# Editing a nanobody against a DUF4248 protein

The target is a DUF4248 domain-containing protein from Bacteroidales, possibly one domain of a longer chain. The site spans several helices and loops, a short strand near the N-terminus, and the C-terminal tail.

Target sequence: MYTNVHSANNYQANLSNRSYGFKELAVLYFPNIAPASASIRLKQWIKDDVELLGSLEETNYHLSNRILTPKQRDLITTTFGSPF

Starting nanobody: QVQLQESGGGLVQAGGSLRLSCAASGISIKHALLAWYRQTPGKQRERIAIIPPKGKTDYVDSVKGRFTISRDDAKNTMYLQMNSLIPEDTAVYYCNLRIEIGGIALEFWGRGTQVTVSS

Predicted starting complex, target first:
């Protein structure tokens, strides 16, 4: 009996080492709410993680930024896991 | 081989509580985004709670304040504590694991456990 490991939900996508829109990433984490609400929620997750926020700030990130560099995306997804 | 196995489902009276477990084998949950979904017949699966490797949990409004997702990385297990159950919570509950390994995003599902809440 299979547990769907082989054929169903084994999602394979190459992650792009590219800039991401902040809202683009937030919608992946919170797909069932409006994109603006998803952005607010992801910002709150970041704000509540002092270590992550500090690491992001070292890359010249600000919470008002609309675009994430690949490094900034990686910091977020390493902290909160893959939304992909 | 990766497997996710839910347990703890069953029949419970309205107002009651259940605790669901999702045990993972063949993969560590330590760096994974974990979630509980539920599905009633004829409807799409709904994600009701998520717990990142680090940081805050998040819930859909319909379960907020009643359900608590948690993880025990040492036991490689995720939990859902379900309190104040109502008949509308009747569904098959699925655990979900998403992880990035070597630049590849992977998603795994459990087989589901039935929860039935009688009035």
């Amino acid at each position: 009996m299979y547990t769907n490991v082989h054929s169903a939900n084994n999602y394979q996508a190459n992650l792009s080492n590219r800039s991401y829109g902040f809202k683009e990433l937030a919608v992946l984490y919170f797909p069932n709410i409006a994109p603006a609400s998803a952005s607010i929620r992801l910002k709150q997750w970041i704000k509540d993680d002092v270590e992550l926020l500090g690491s992001l700030e070292e890359t010249n990130y600000h919470l008002s930024n609309r675009i994430l560099t690949p490094k900034q995306r990686d910091l977020i997804t390493t902290t909160f896991g893959s939304p992909f | 081989q990766v497997q996710l196995q839910e347990s703890g489902g069953g029949l419970v009276q309205a107002g009651g509580s259940l605790r669901l477990s999702c045990a993972a084998s063949g993969i560590s949950i330590k760096h994974a985004l974990l979630a509980w979904y539920r599905q009633t017949p004829g409807k799409q699966r709904e994600r009701i709670a998520i717990i990142p490797p680090k940081g805050k949990t998040d819930y859909v409004d319909s379960v907020k304040g009643r359900f608590t997702i948690s993880r025990d990385d040492a036991k490689n297990t995720m939990y859902l504590q379900m309190n104040s159950l109502i008949p509308e919570d009747t569904a098959v509950y699925y655990c979900n694991l998403r992880i990035e390994i070597g630049g590849i995003a992977l998603e795994f599902w459990g087989r589901g456990t039935q929860v039935t809440v009688s009035s």

All structures and binding changes here are computed, not measured. Each variant is built on the best design so far, called the baseline. Numbering runs sequentially along each chain, with no antibody scheme.

## D58N and F108Q

In the binder's CDR2, D58 touches target F30 and forms a salt bridge with R41. In CDR3, F108 meets target V5. For this variant, predicted affinity declines sharply.

No reliable binding arrangement emerges. Losing the charge opposite R41 is a plausible cause, though the edits are not separated.

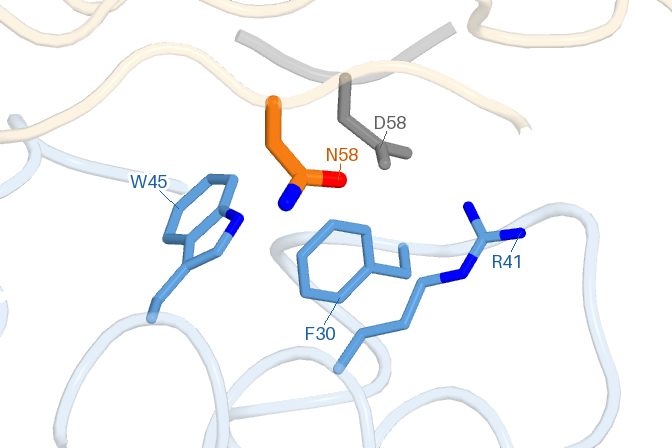
D58N near target F30, R41 and W45, with the old side chain gray, the new one orange and target residues blue. Dashes in these pictures mark polar contacts in a single prediction; a bond that most other predictions lack is treated as absent in the text.

## A105S and L106V

Binder A105 shares a backbone hydrogen bond with target A13 and touches F84, while L106 grazes target Y11 and Q12. Swap in serine and valine, and the modelled binder ends up weaker.

S105 bonds to target Q12 and S82, and V106 skims N10 and Y11. Salt bridges to target D48 and R73 disappear, suggesting a costly shift in how the binder sits.

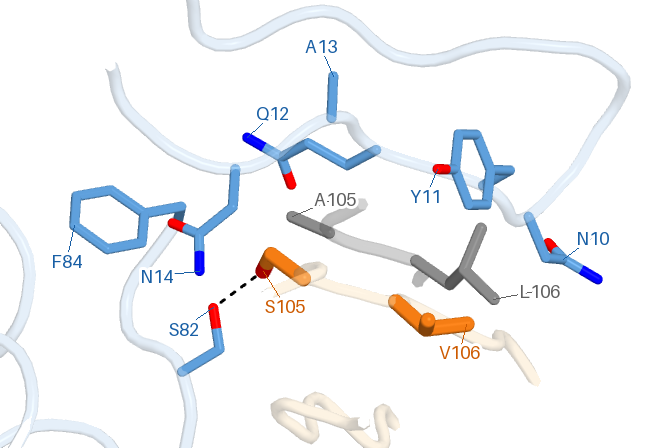
A105S and L106V beside target Y11, Q12, A13, S82 and F84.

## E100Y

E100, in CDR3, rests against target L15 and pairs with R73. According to the prediction, E100Y makes the binder much worse at holding the target.

The tyrosine meets target S82 instead, and binder I50 loses target F30. The lost salt bridge may contribute, but so may difficulty accommodating this particular side chain.

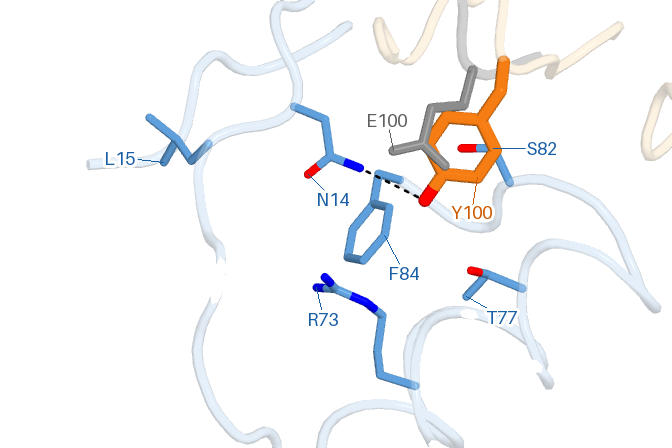
E100Y among target L15, R73 and S82.

## L33V

L33, in CDR1, lies against target Y29 and G81. The predicted binding outlook for L33V is strongly negative.

The complex can no longer be modelled with confidence. Valine is shorter and branches closer to the backbone, so it probably cannot fill the same space.

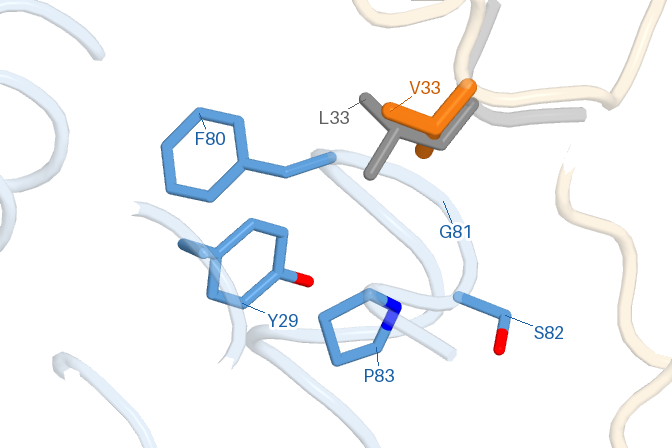
L33V facing target Y29 and G81.

## G55L and F108D

G55, in CDR2, has no consistent partner, and binder F108 touches target V5. For this variant, computed affinity holds steady, so the starting design remains the baseline.

L55 finds no partner either. D108 meets target N10, and contacts appear with target W45 and N9, perhaps offsetting a lost salt bridge to E51.

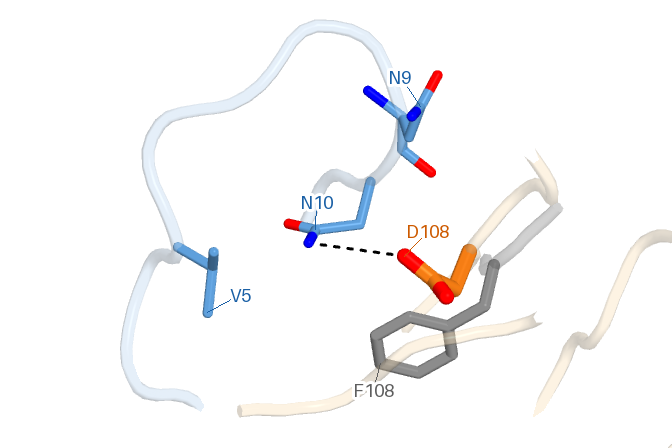
F108D near target V5, N9 and N10.

## R98K

R98, in CDR3, hydrogen-bonds to the backbone of target P83. Swap in lysine and the nanobody is predicted to bind more strongly. R98K joins the baseline.

K98 keeps that bond and also nestles against target P83 and F84. The slimmer side chain seems to fit the tail better while preserving the positive charge.

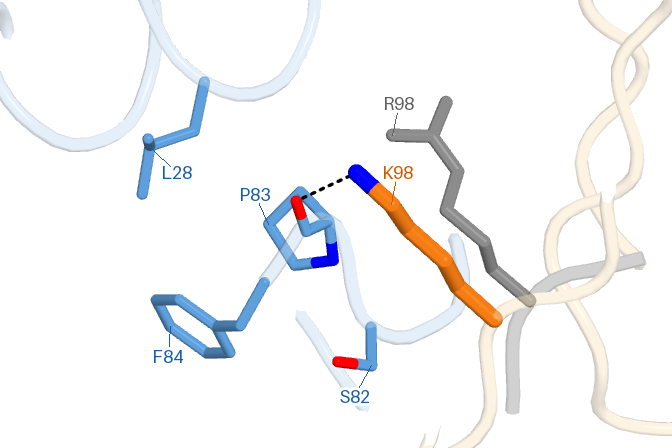
R98K beside target S82, P83 and F84.

## L33I

In this baseline, binder L33 contacts target Y29, G81, S82 and P83. According to the prediction, L33I leaves the binder far less able to hold on.

The model finds no dependable placement. Isoleucine matches leucine in size and greasiness, which points to the position of the branch as the problem.

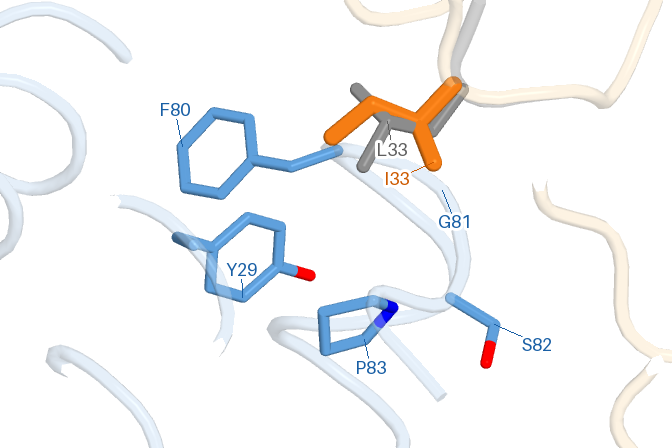
L33I with target Y29, G81, S82 and P83.

## L33I and P53W

This variant pairs the same edit opposite target Y29 with one at CDR2's P53, which touches target F80 and G81. The computed outlook is strongly negative.

The binding geometry is uncertain. L33I alone is enough to cause that, so we learn little about tryptophan except that it offers no rescue.

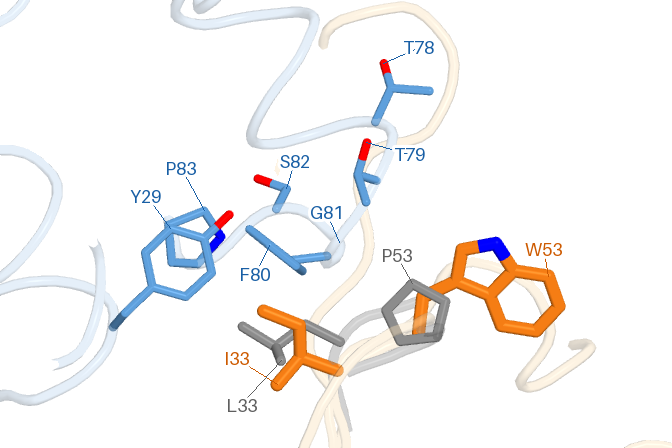
L33I and P53W near target Y29, F80 and G81.

## D58G and E100Q

Binder D58 touches target F30 and pairs with R41. Binder E100 pairs with target R73 but also sits near the like-charged D74. With both acids replaced, predicted affinity drops steeply.

There is no trustworthy complex to inspect. Both variants lacking D58 fare badly, hinting that its salt bridge matters, but each carries a second edit.

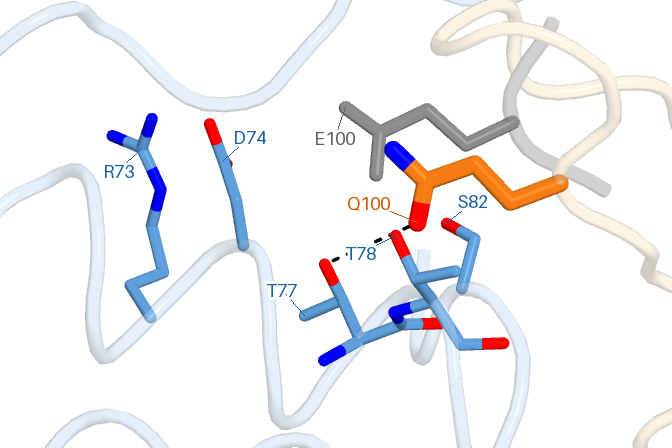
E100Q beside target R73, D74 and T77.

## E100F

Here binder E100, next to target R73 and D74, changes alone. Swap in phenylalanine and the design is expected to bind much like the baseline, which stays unchanged.

The ring lies against target T77, S82 and F84, apparently making up for the salt bridge. Tyrosine's much poorer showing could reflect its hydroxyl group or the earlier baseline, which still had R98.

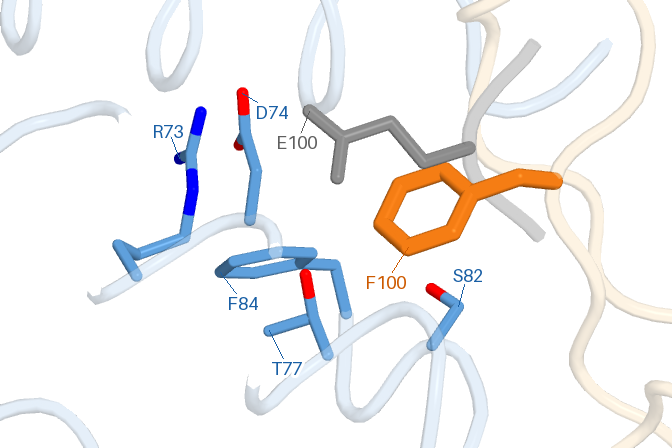
E100F among target R73, T77, S82 and F84.

## L106Y

L106, in CDR3, only brushes target Y11. According to the prediction, L106Y makes the binder no better or worse, and it is not kept.

Tyrosine makes glancing contact with target Y11 and Q12, probably burying too little surface to matter.

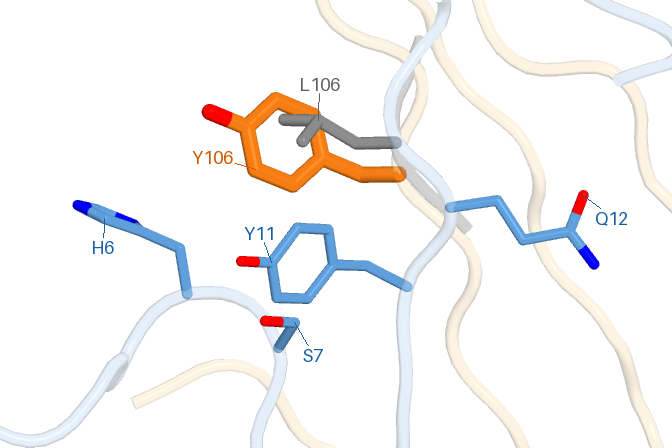
L106Y near target Y11 and Q12.

## I104P and F108L

In the baseline's CDR3, I104 grazes target A13 and F108 has no stable contact. The predicted outlook for this pair is negative.

P104 lightly touches target N14, and L108 skims V5 and H6. Such faint contacts explain little, though proline may restrict the loop's backbone beside the target strand.

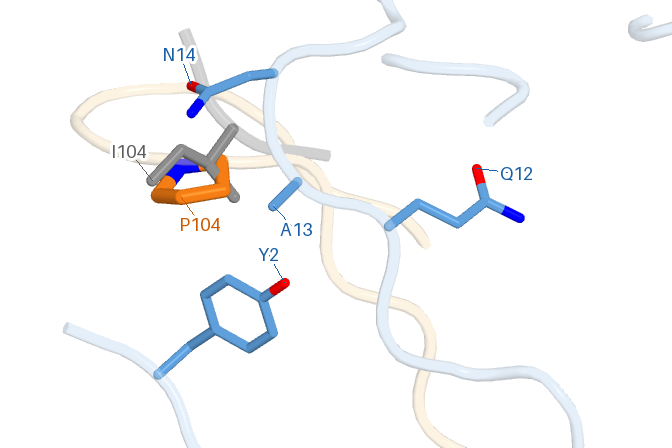
I104P alongside target Q12, A13 and N14.

## K98I

Binder K98 bonds to the backbone of target P83 and leans on P83 and F84. For the K98I variant, modelled affinity falls sharply.

No convincing complex forms. Unlike lysine and arginine, isoleucine has no charge or side-chain hydrogen bond donor, so it likely loses hold of the tail.

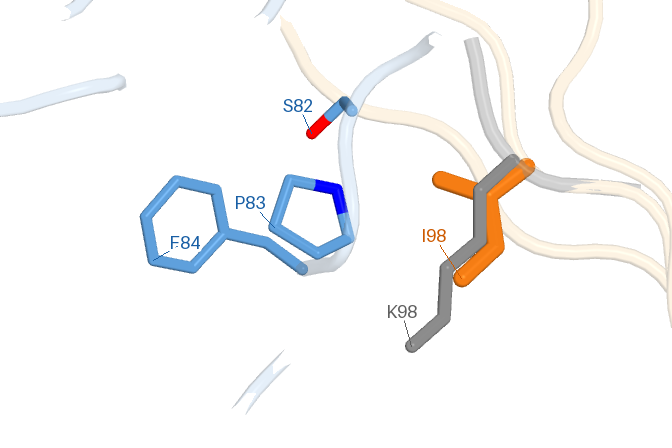
K98I next to target S82, P83 and F84.

## L106D

This edit puts an acid at binder L106, which just reaches target Y11. Swap it in and predicted binding ends up about level with the baseline, so leucine stays.

D106 hydrogen-bonds to target Q12, and nearby binder residues gain contacts with L15 and Q12. The cost of stripping water from aspartate may cancel those gains.

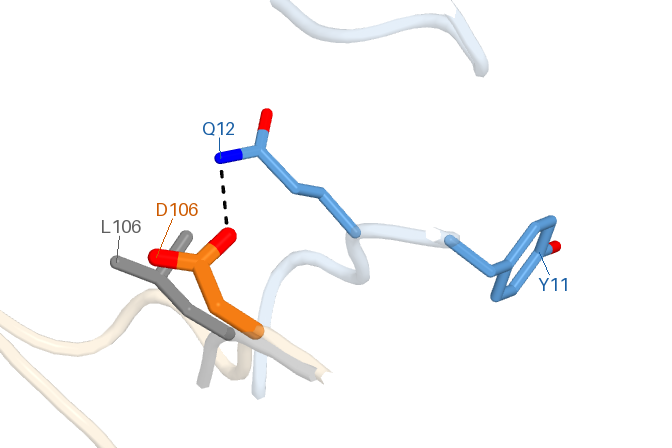
L106D beside target Y11 and Q12.

## L33R

Binder L33 sits against target Y29 and the stretch from G81 to P83. According to the prediction, L33R greatly weakens the binder's hold.

The model cannot place this variant reliably. A long, charged side chain presumably suits this spot no better than valine or isoleucine does, consistent with a need for leucine's shape.

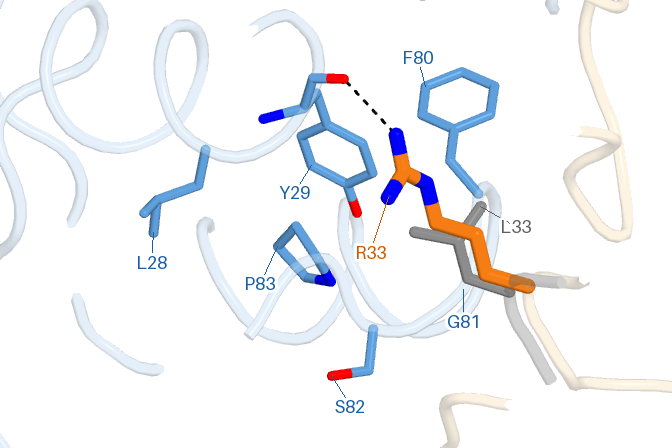
L33R facing target Y29, G81 and P83.

## I99A and A105S

In CDR3, I99 brushes target S82, while A105 lightly touches target Q12, A13, S82 and F84. The computed binding outlook is strongly negative.

A99 still grazes S82 and S105 hydrogen-bonds to it, but binder E100 loses its bridge to target R73. Both A105S variants lose that bridge, which casts suspicion on serine without isolating it.

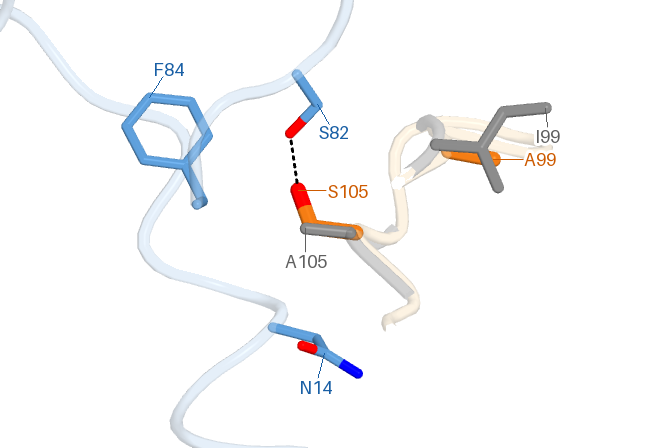
I99A and A105S near target N14, S82 and F84.

## P53Y

Binder P53 rests on target F80 and G81. For the P53Y variant, predicted affinity declines.

Backbone hydrogen bonds form with target F80 and T79, but the proline's packing is gone, and binder K54 and K98 lose packing with target D49 and F84, respectively. The bulky ring may unsettle the fit.

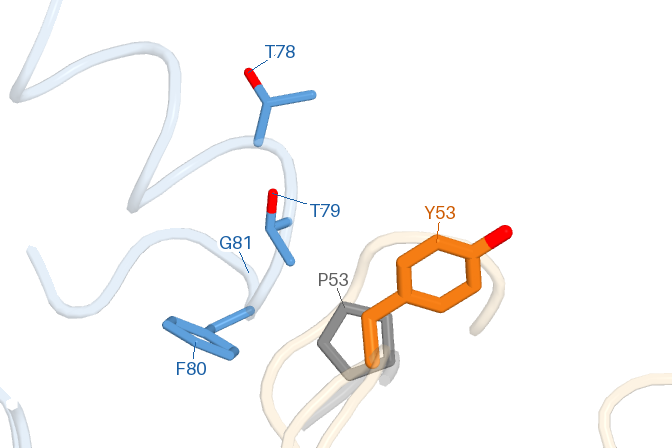
P53Y beside target T79, F80 and G81.

## P53V and K54R

Binder P53 covers target F80 and G81. Its neighbor K54 touches target T79 and forms salt bridges with D49 and E51. Swap in valine and arginine, and the modelled binder ends up stronger. Both edits enter the baseline.

V53 bonds to the backbone of target F80 while still pressing against that residue, and R54 keeps both bridges, although binder I50 loses target W45. Combining a backbone bond with packing may help, but neither edit can take sole credit.

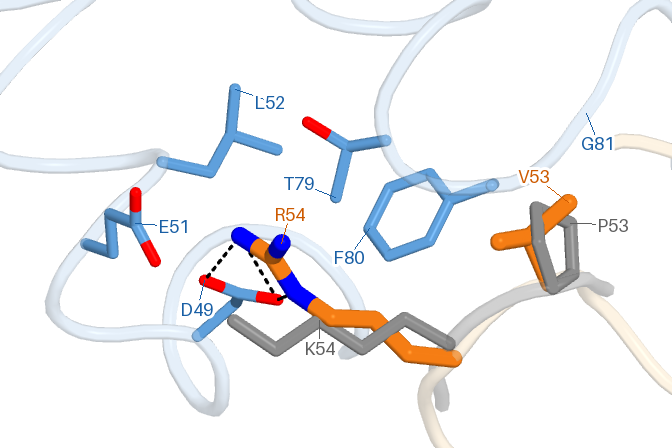
P53V and K54R with target D49, E51, T79 and F80.

## K56P

K56, in CDR2, forms a salt bridge with target D48. According to the prediction, K56P makes the binder better at holding the target, and it is carried forward.

Proline gives up the bridge and settles against target W45. Binder V53 gains contact with target G81, while binder R54 and E100 gain hydrogen bonds to T79 and S82. Proline's ring suits an aromatic surface and may also steady the loop.

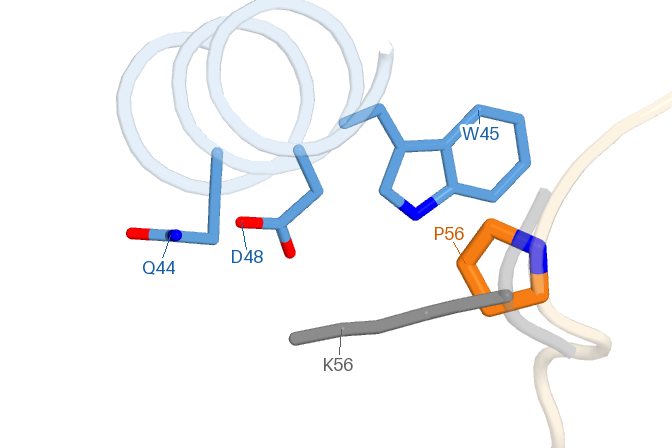
K56P near target Q44, W45 and D48.

## What this target wants from a binder

The best design carries P53V, K54R, K56P and R98K. It is predicted to bind far better than the starting nanobody, with a confidently modelled interface.

Final sequence: QVQLQESGGGLVQAGGSLRLSCAASGISIKHALLAWYRQTPGKQRERIAIIPVRGPTDYVDSVKGRFTISRDDAKNTMYLQMNSLIPEDTAVYYCNLKIEIGGIALEFWGRGTQVTVSS

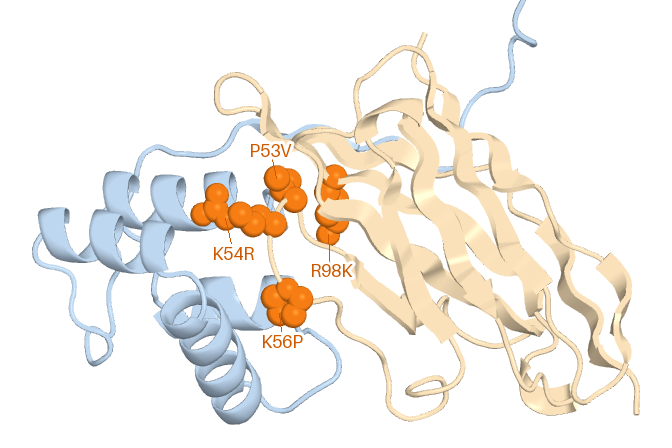
The final complex, with the target pale blue, the binder pale orange and the changed side chains as orange spheres.

The predictions favor a close fit around the target's tail. That means leucine at binder position 33, against target Y29 and G81 to P83, and a positive hydrogen bond donor at 98, preferably lysine, against P83 and F84.

In CDR2, they favor compact nonpolar residues (P52, V53 and P56) over target W45 and F80. Complementary charges flank this patch, with binder R54 facing target D49 and E51, and binder D58 facing R41. The evidence for V53, R54 and D58 comes from paired edits.

CDR3 makes backbone bonds with target Y11, A13 and L15, and its position 106 tolerates aromatic or acidic replacements. Binder position 100 accepts glutamate or phenylalanine.

The predictions argue against valine, isoleucine or arginine at 33, isoleucine at 98, and tyrosine at 53 or, at least alongside R98, at 100. More tentatively, they discourage serine at 105 and removing the charge at 58.